The target is a phosphotransferase enzyme family protein from Actinomycetes, possibly a single domain of it: MDQLPLGRDALLRVGGLIRQIHDASEGVKLPATDGWKMLLPAEEPDLMCHNDLAPWNLIMGERWVFIDWDAAGPSTRLWDLAYAAQSFGLLFDEQPVAEAALRLRAVVDGYGADAAMRKALPEALVKRTAAMYDLLESSYRRESSPGPTCT

The starting design is a 66-residue minibinder with three helices: MSEIEKMIELAKRLVAKTAKAAEAFLNGGDFEKLEKLKKEKSGITTEDWFEFHRLFRRFKKRFRRQ

Modelled complex:
């Protein structure tokens, strides 16, 4: 990934590409997989998703292609888009918060998200990012801490 | 500092920035609130973001075999 940070037109294109990927996945039968194998599982998964839609996984040649599908599995459009919007929208040094919001909106606009999705996205962004923190924190506590009842 | 300690510190900053950006996203039709947020900055560098995602990707690979 060499052209960061992306401008508005590129973010619109990213959003559209993600929509195409999600639409192409419609009707694909979900496996009976427990949520443990999804490191950050979505609630009520209904679609096979990439789960790692980020700038370093986007090849911007004549065609734009997402690579590295190792994390693919059951998720939702919202959960997958939340990660993508965060990873593409929030990557600037000294980026003003208002500018981050405009970039998030560009991805969402390119996706063609409906009103319900736009309303749900802010919570999904925070929940997904917090889940990353909680996973790391709990992993660290398990390895390092003797626990509150040690002698 | 271990890899996981680095990831935890960066994740704290990512949560804070994401929460503020989500708030600004919600207030997108409210120009007065958006103007107040224009000067607020993340305190996290582009390199910190790339480093976090690089480390987290390696972290995810260690869990795949589970």
């Amino acid at each position: 990934m060499d052209q960061l940070p992306l401008g508005r037109d590129a973010l619109l294109r990213v959003g559209g590409l993600i929509r195409q990927i999600h639409d192409a996945s419609e009707g694909v039968k979900l496996p009976a997989t427990d949520g443990w194998k999804m490191l950050l599982p979505a609630e009520e998964p209904d679609l096979m998703c990439h789960n790692d839609l980020a700038p370093w996984n986007l090849i911007m040649g004549e065609r734009w292609v997402f690579i590295d599908w190792d994390a693919a599995g059951p998720s939702t459009r919202l959960w997958d888009l939340a990660y993508a919007a965060q990873s593409f929208g929030l990557l600037f040094d000294e980026q003003p918060v208002a500018e981050a919001a405009l970039r998030l909106r560009a991805v969402v606009d390119g996706y063609g998200a409906d009103a319900a999705m736009r309303k749900a996205l802010p919570e999904a962004l925070v929940k997904r990012t917090a889940a990353m923190y909680d996973l790391l924190e709990s992993s660290y506590r398990r390895e390092s801490s003797p626990g509150p009842t040690c002698t | 500092m271990s890899e996981i300690e680095k990831m935890i510190e960066l994740a704290k900053r990512l949560v804070a920035k994401t929460a503020k950006a989500a708030e600004a996203f919600l207030n997108g039709g409210d120009f007065e609130k958006l103007e107040k947020l224009k000067k607020e900055k993340s305190g996290i560098t582009t390199e910190d973001w790339f480093e976090f995602h690089r480390l987290f990707r390696r972290f995810k690979k260690r869990f795949r075999r589970q």

The site combines helices and loops. Binder helix 1 runs along the target helix spanning Pro122 to Tyr140, and helix 2 sits by the target's Leu90–Pro96 loop and the helix beginning at Val97. Helix 3 covers target Trp56, Met132, Leu135 and Leu136 and reaches the loops around Leu39 and Asp52. Every structure and binding outcome here is computed, not measured. Each variant is compared with the parent sequence, meaning the best design up to that point.

## Variant 1: Ala19→Leu

Ala19→Leu, in binder helix 1, is predicted to diminish binding. Alanine only grazes target Val126, and with leucine the binder cannot be placed reliably, so there are no new contacts to interpret. The larger side chain may simply not fit between the helices. Ala19 stays.

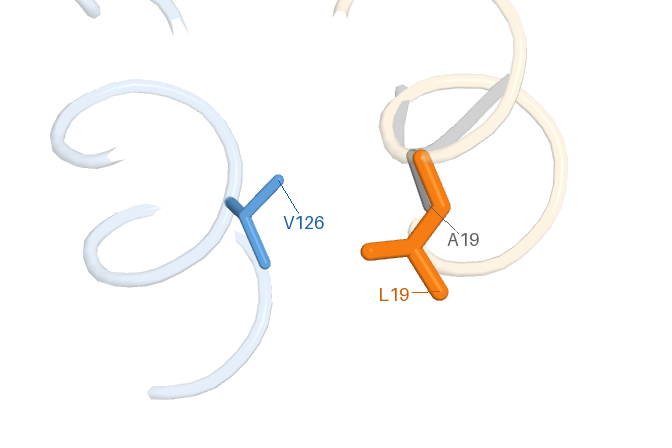
Ala19→Leu beside target Val126, with the old side chain in gray, the new one in orange and target residues in blue. Throughout, dashed lines are the polar contacts of just the one model drawn; the discussion ignores those that don't recur across predictions.

## Variant 2: Lys41→Asn

Predicted affinity is essentially unchanged by Lys41→Asn in helix 2. Lysine lies against target Glu94 and forms a salt bridge with it, whereas the shorter, neutral asparagine just brushes Glu94 and Gln95. Binder Glu40 also loses contact with target Val97. The salt bridge apparently contributes little, as is common for charge pairs exposed to water, and the parent sequence keeps lysine.

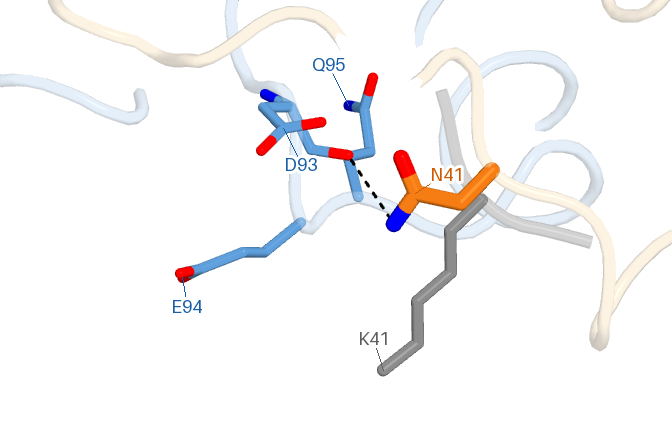
Lys41→Asn with target Asp93, Glu94 and Gln95.

## Variant 3: Phe59→His

In helix 3, Phe59→His is expected to reduce affinity. The phenyl ring rests on target Leu135, Leu136 and Ser139, a largely hydrophobic stretch of helix. Histidine is smaller and more polar, so it probably covers those leucines less well, although the variant's modelled complex is too uncertain to confirm this. The substitution is dropped.

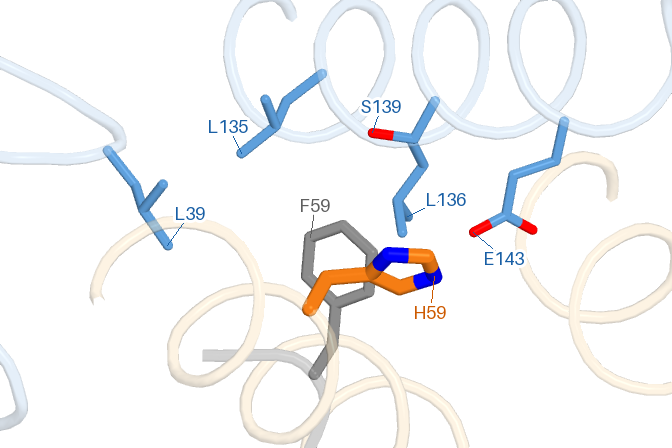
Phe59→His among target Leu39, Leu135, Leu136, Ser139 and Glu143.

## Variant 4: Met7→Trp

The helix 1 substitution Met7→Trp is predicted to diminish binding. Methionine leans on target Leu136, which binder Ile4, Ile8 and several phenylalanines also surround. A flexible chain may suit this crowded spot better than a rigid indole, but the variant gives no dependable geometry to check. Met7 is retained.

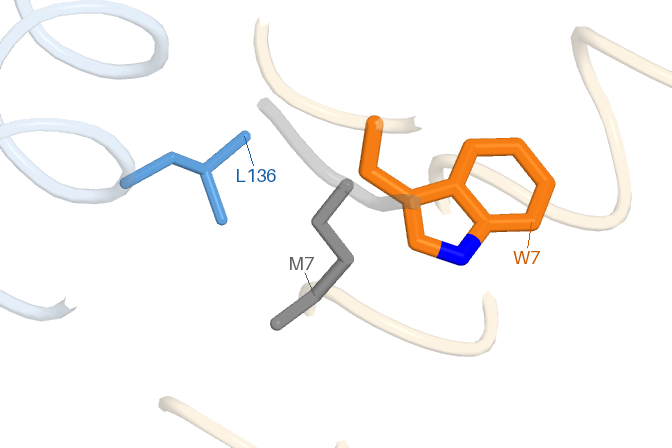
Met7→Trp next to target Leu136.

## Variant 5: Lys17→Tyr

Lys17→Tyr, further along helix 1, is expected to enhance affinity. Lysine contacts target Leu90 and hydrogen-bonds to its backbone. Tyrosine still touches Leu90, extends to Val97 and Ala100, and hydrogen-bonds to the Gln95 side chain and the backbone of Gln95 and Pro96. Elsewhere, binder Leu37, His53 and Phe63 gain contacts with target Val97, Leu91 and Lys37 respectively, while binder Thr45 leaves target Asp93.

Tyrosine plausibly suits this spot because its ring covers nonpolar side chains while its hydroxyl reaches the loop's polar groups. This variant becomes the parent sequence.

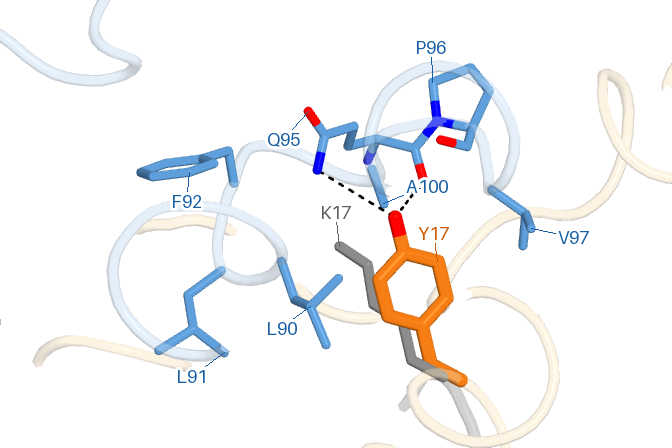
Lys17→Tyr with target Leu90, Leu91, Phe92, Gln95, Pro96, Val97 and Ala100.

## Variant 6: Phe63→Lys

Near the end of helix 3, Phe63→Lys is predicted to boost binding. Phenylalanine lies across target Lys37, Met38 and Leu39. Lysine keeps the Leu39 contact and adds a hydrogen bond to target Ser139, and binder Arg57 now meets target Trp56.

A hydrocarbon stem with a polar tip may be the better match for this mixed surface. The new charge does sit close to target Arg142, but any repulsion seems to be outweighed. Lys63 is carried forward.

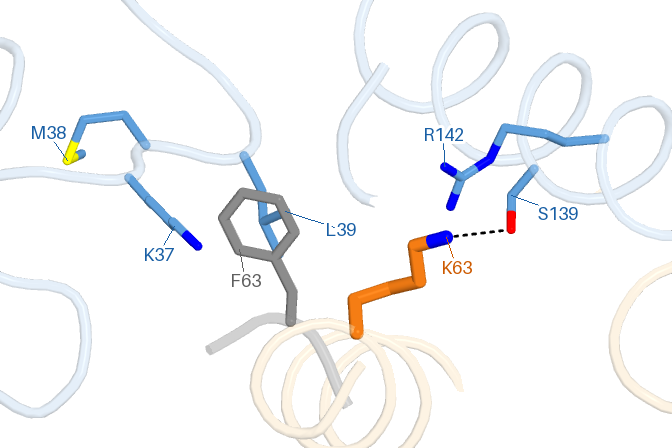
Phe63→Lys with target Lys37, Met38, Leu39, Ser139 and Arg142.

## Variant 7: Thr46→Lys

Thr46→Lys, at the start of helix 3, is expected to enhance affinity. In the parent sequence, threonine hydrogen-bonds with target Asp93 through both side-chain and backbone groups. Lysine instead lies against target Phe92 and uses its backbone to hydrogen-bond to Glu94.

Binder Tyr17 shifts too, giving up target Leu90 and the Gln95 side-chain bond for contacts with Leu91 and Phe92 and a bond to the Phe92 backbone. Binder Leu14 loses target Gln86. Since Lys46 makes no salt bridge, the benefit probably comes from a different seating of the target loop. The substitution joins the parent sequence.

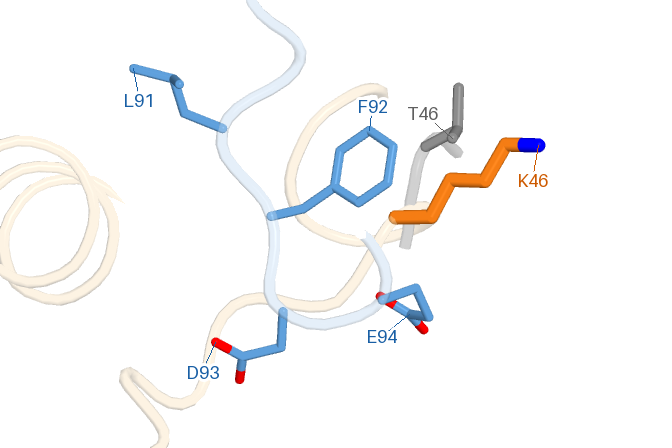
Thr46→Lys alongside target Leu91, Phe92, Asp93 and Glu94.

## Variant 8: Val15→Leu

With Val15→Leu in helix 1, predicted binding holds steady. Valine sits against target Thr129, and the longer leucine spans Val126, Thr129 and Ala130. However, binder Thr18 loses its own contact with Thr129, so the packing may be redistributed more than improved. Valine stays.

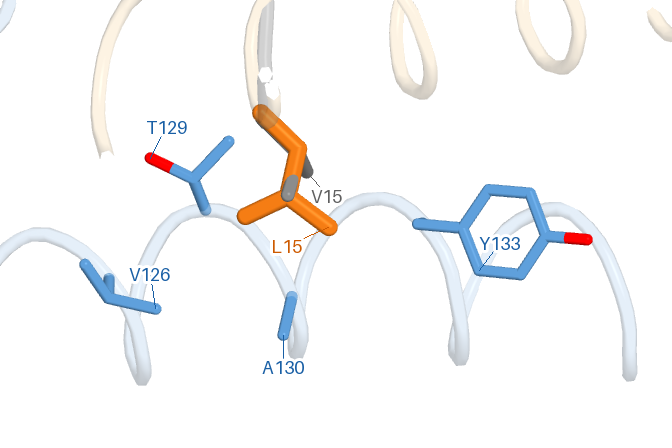
Val15→Leu facing target Val126, Thr129, Ala130 and Tyr133.

## Variant 9: Leu26→Ile

No real change in affinity is expected from Leu26→Ile, at the end of helix 1. Both isomers rest on target Pro122, and the other contacts are undisturbed. This position seems indifferent to where the side chain branches, and the parent sequence is unchanged.

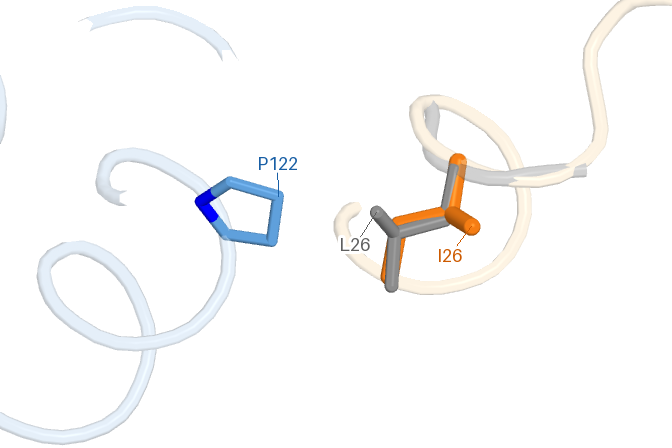
Leu26→Ile beside target Pro122.

## Variant 10: Lys20→Ile

Lys20→Ile in helix 1 is predicted to boost binding. Both residues contact target Val97, but isoleucine offers it a compact, uncharged surface, which is likely a better partner for valine. Binder Ala21, Phe25 and Phe31 also pick up target Leu91, Leu121 and Ala98 respectively.

In exchange, binder Tyr17 loses its bond to the target Phe92 backbone and its contact with Asp93, and binder Thr18 parts from target Val126. The added hydrophobic packing appears to be worth more, and Ile20 is kept.

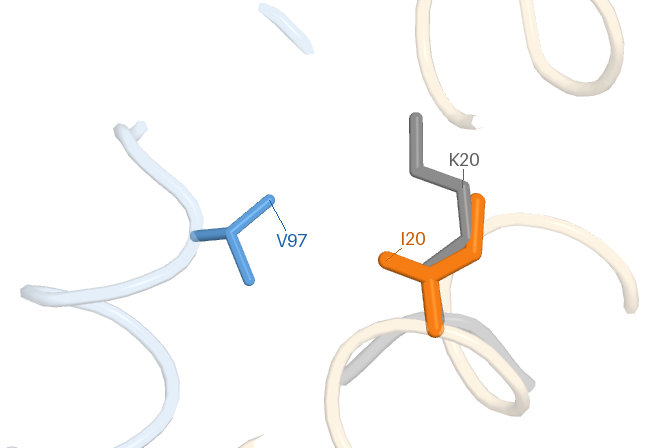
Lys20→Ile next to target Val97.

## Variant 11: Glu35→Tyr

In helix 2, Glu35→Tyr is expected to reduce affinity. Glutamate touches target Val97 and hydrogen-bonds to its backbone, while tyrosine finds no consistent partner on the target. Binder Leu34 also loses Val97, and binder Lys38 loses its contact and backbone-directed hydrogen bond with target Asp93. Binder Thr18 and Ile44 gain target Val126 and Phe92, evidently without making up the difference.

A carboxylate suits the free backbone amides at the start of a helix, where Val97 lies, so Glu35 may help hold helix 2 against the target. It remains in place.

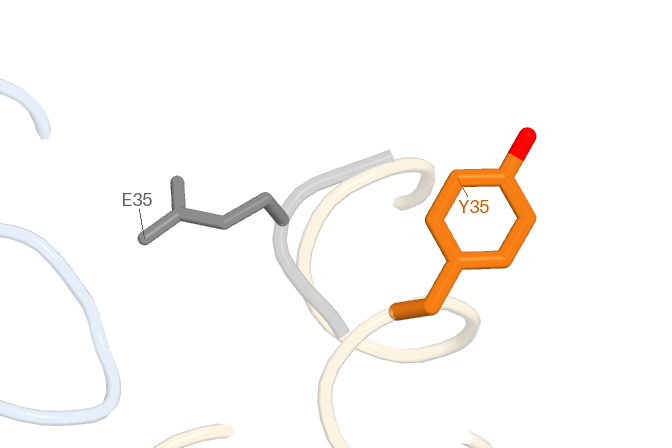
Glu35→Tyr with the old binder overlaid on the new pose, and no target residue near enough to be drawn.

## Variant 12: Phe59→Trp

Phe59→Trp leaves predicted affinity about level. Tryptophan covers the same target residues, Leu135, Leu136 and Ser139, while binder Ile4 loses its contact with Ser139. Taken with the histidine variant, this suggests that the position favors a hydrophobic ring but gains nothing from a larger one. Phenylalanine is retained.

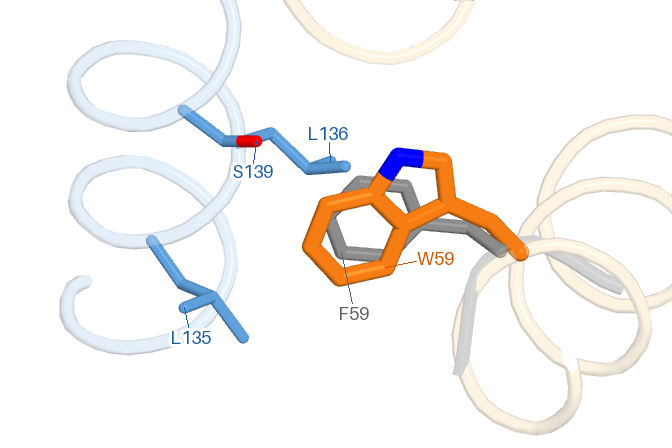
Phe59→Trp against target Leu135, Leu136 and Ser139.

## Variant 13: Arg57→Asn

The helix 3 substitution Arg57→Asn is predicted to be neutral for binding. Arginine forms salt bridges with target Asp52 and Asp68 in the starting design, but in the current parent sequence it only leans on Trp56. Asparagine makes glancing contact with target Asp52, Trp56 and Tyr83. Meanwhile binder His53 gains a hydrogen bond to target Gln86 and binder Ile44 reaches target Phe92, which may offset the loss. Arg57 stays.

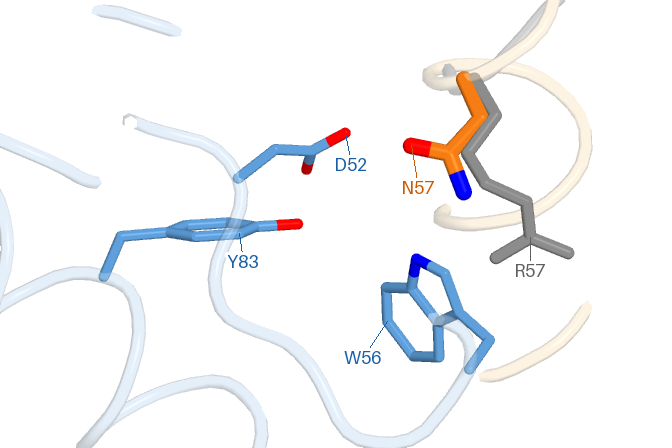
Arg57→Asn with target Asp52, Trp56 and Tyr83.

## Variant 14: Ala11→Asp

Affinity is expected to stay much the same with Ala11→Asp in helix 1. Alanine touches target Tyr133, whereas aspartate also reaches Met132 and Leu136 and is modelled with a hydrogen bond to the Tyr133 backbone.

Binder Thr18 trades target Thr129 for Val126, and binder Phe31 and Ile44 gain target Val97 and Phe92. Binder Val15 loses target Ala130, and binder Ser42 loses its bond to target Asp93. Those losses, or the cost of placing a charge among nonpolar residues, could cancel the gains. The substitution is not adopted.

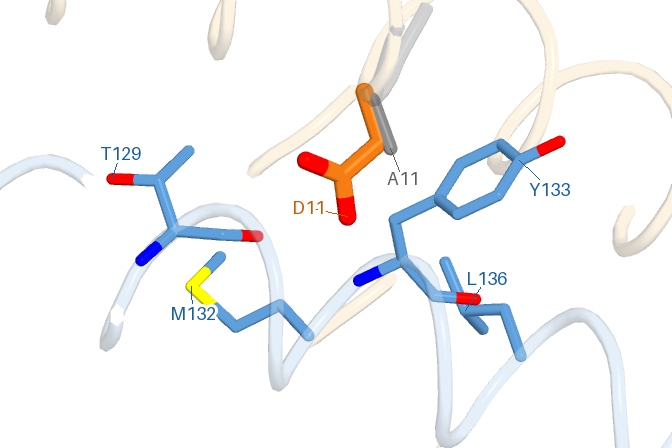
Ala11→Asp among target Thr129, Met132, Tyr133 and Leu136.

## Variant 15: Leu26→Glu

Leu26→Glu makes little difference to predicted binding. Glutamate lies on target Pro122 as leucine does, and far away binder Lys63 loses a salt bridge with target Glu143. With leucine, isoleucine and glutamate all faring alike, position 26 looks like a tolerant edge of the interface. The parent sequence keeps leucine.

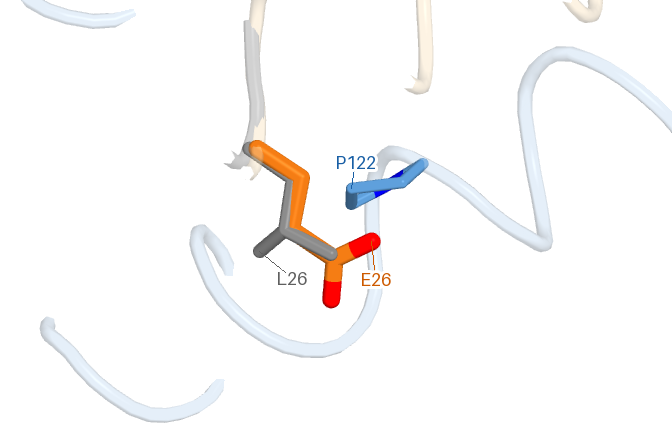
Leu26→Glu beside target Pro122.

## Variant 16: Glu5→Ser

Near the start of helix 1, Glu5→Ser is expected neither to enhance nor to reduce affinity. Glutamate lies along target Tyr140 and hydrogen-bonds to it, while serine scarcely reaches it. Binder Ser42 and Gly43 lose hydrogen bonds to target Asp93, and binder Phe31 and Ile44 gain target Val97 and Phe92. The bond to Tyr140 therefore seems dispensable, though serine offers no advantage and is not kept.

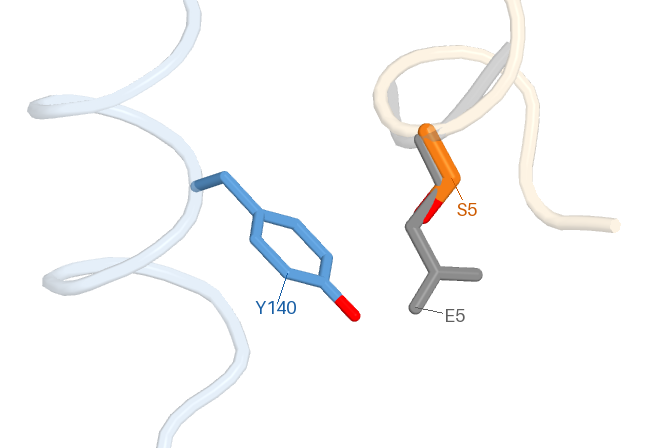
Glu5→Ser next to target Tyr140.

## The best design and what the target favors

The best design carries Lys17→Tyr + Lys20→Ile + Thr46→Lys + Phe63→Lys and is predicted to bind far better than the starting design, with a confidently modelled interface: MSEIEKMIELAKRLVAYTAIAAEAFLNGGDFEKLEKLKKEKSGITKEDWFEFHRLFRRFKKRKRRQ

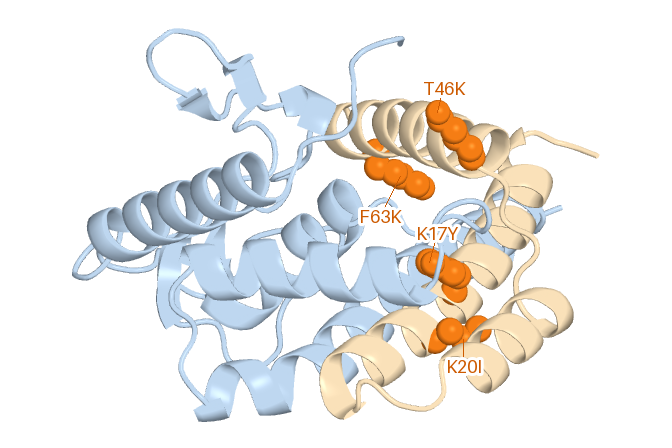
The whole final complex, with the target in pale blue, the binder in pale orange and the substituted side chains as orange spheres.

The predictions favor a broad hydrophobic core. Binder Ile4, Met7, Ile8, Phe52, Phe56 and Phe59 cluster around target Leu136. Binder Phe25 sits among target Leu104, Val108 and Leu121, and binder Trp49 spans target Trp56 and the Leu90–Phe92 stretch. Of these binder positions only 7 and 59 are varied, so the case for the others rests on their modelled contacts.

Around the target's Leu90–Val97 segment, the predictions favor a ring with a hydrogen-bonding tip at binder position 17, a branched hydrophobic residue at 20, a carboxylate that reaches the backbone at 35, and a long chain such as lysine at 46. At the far end of helix 3, they favor a hydrophobic aromatic at 59 and a long, polar-tipped residue at 63. Positions 5, 11, 15, 26, 41 and 57 tolerate the substitutions tried without a predicted gain. On the same computed evidence, the things to avoid are extra bulk such as tryptophan at 7 or leucine at 19, a small polar ring at 59, and tyrosine in place of the glutamate at 35.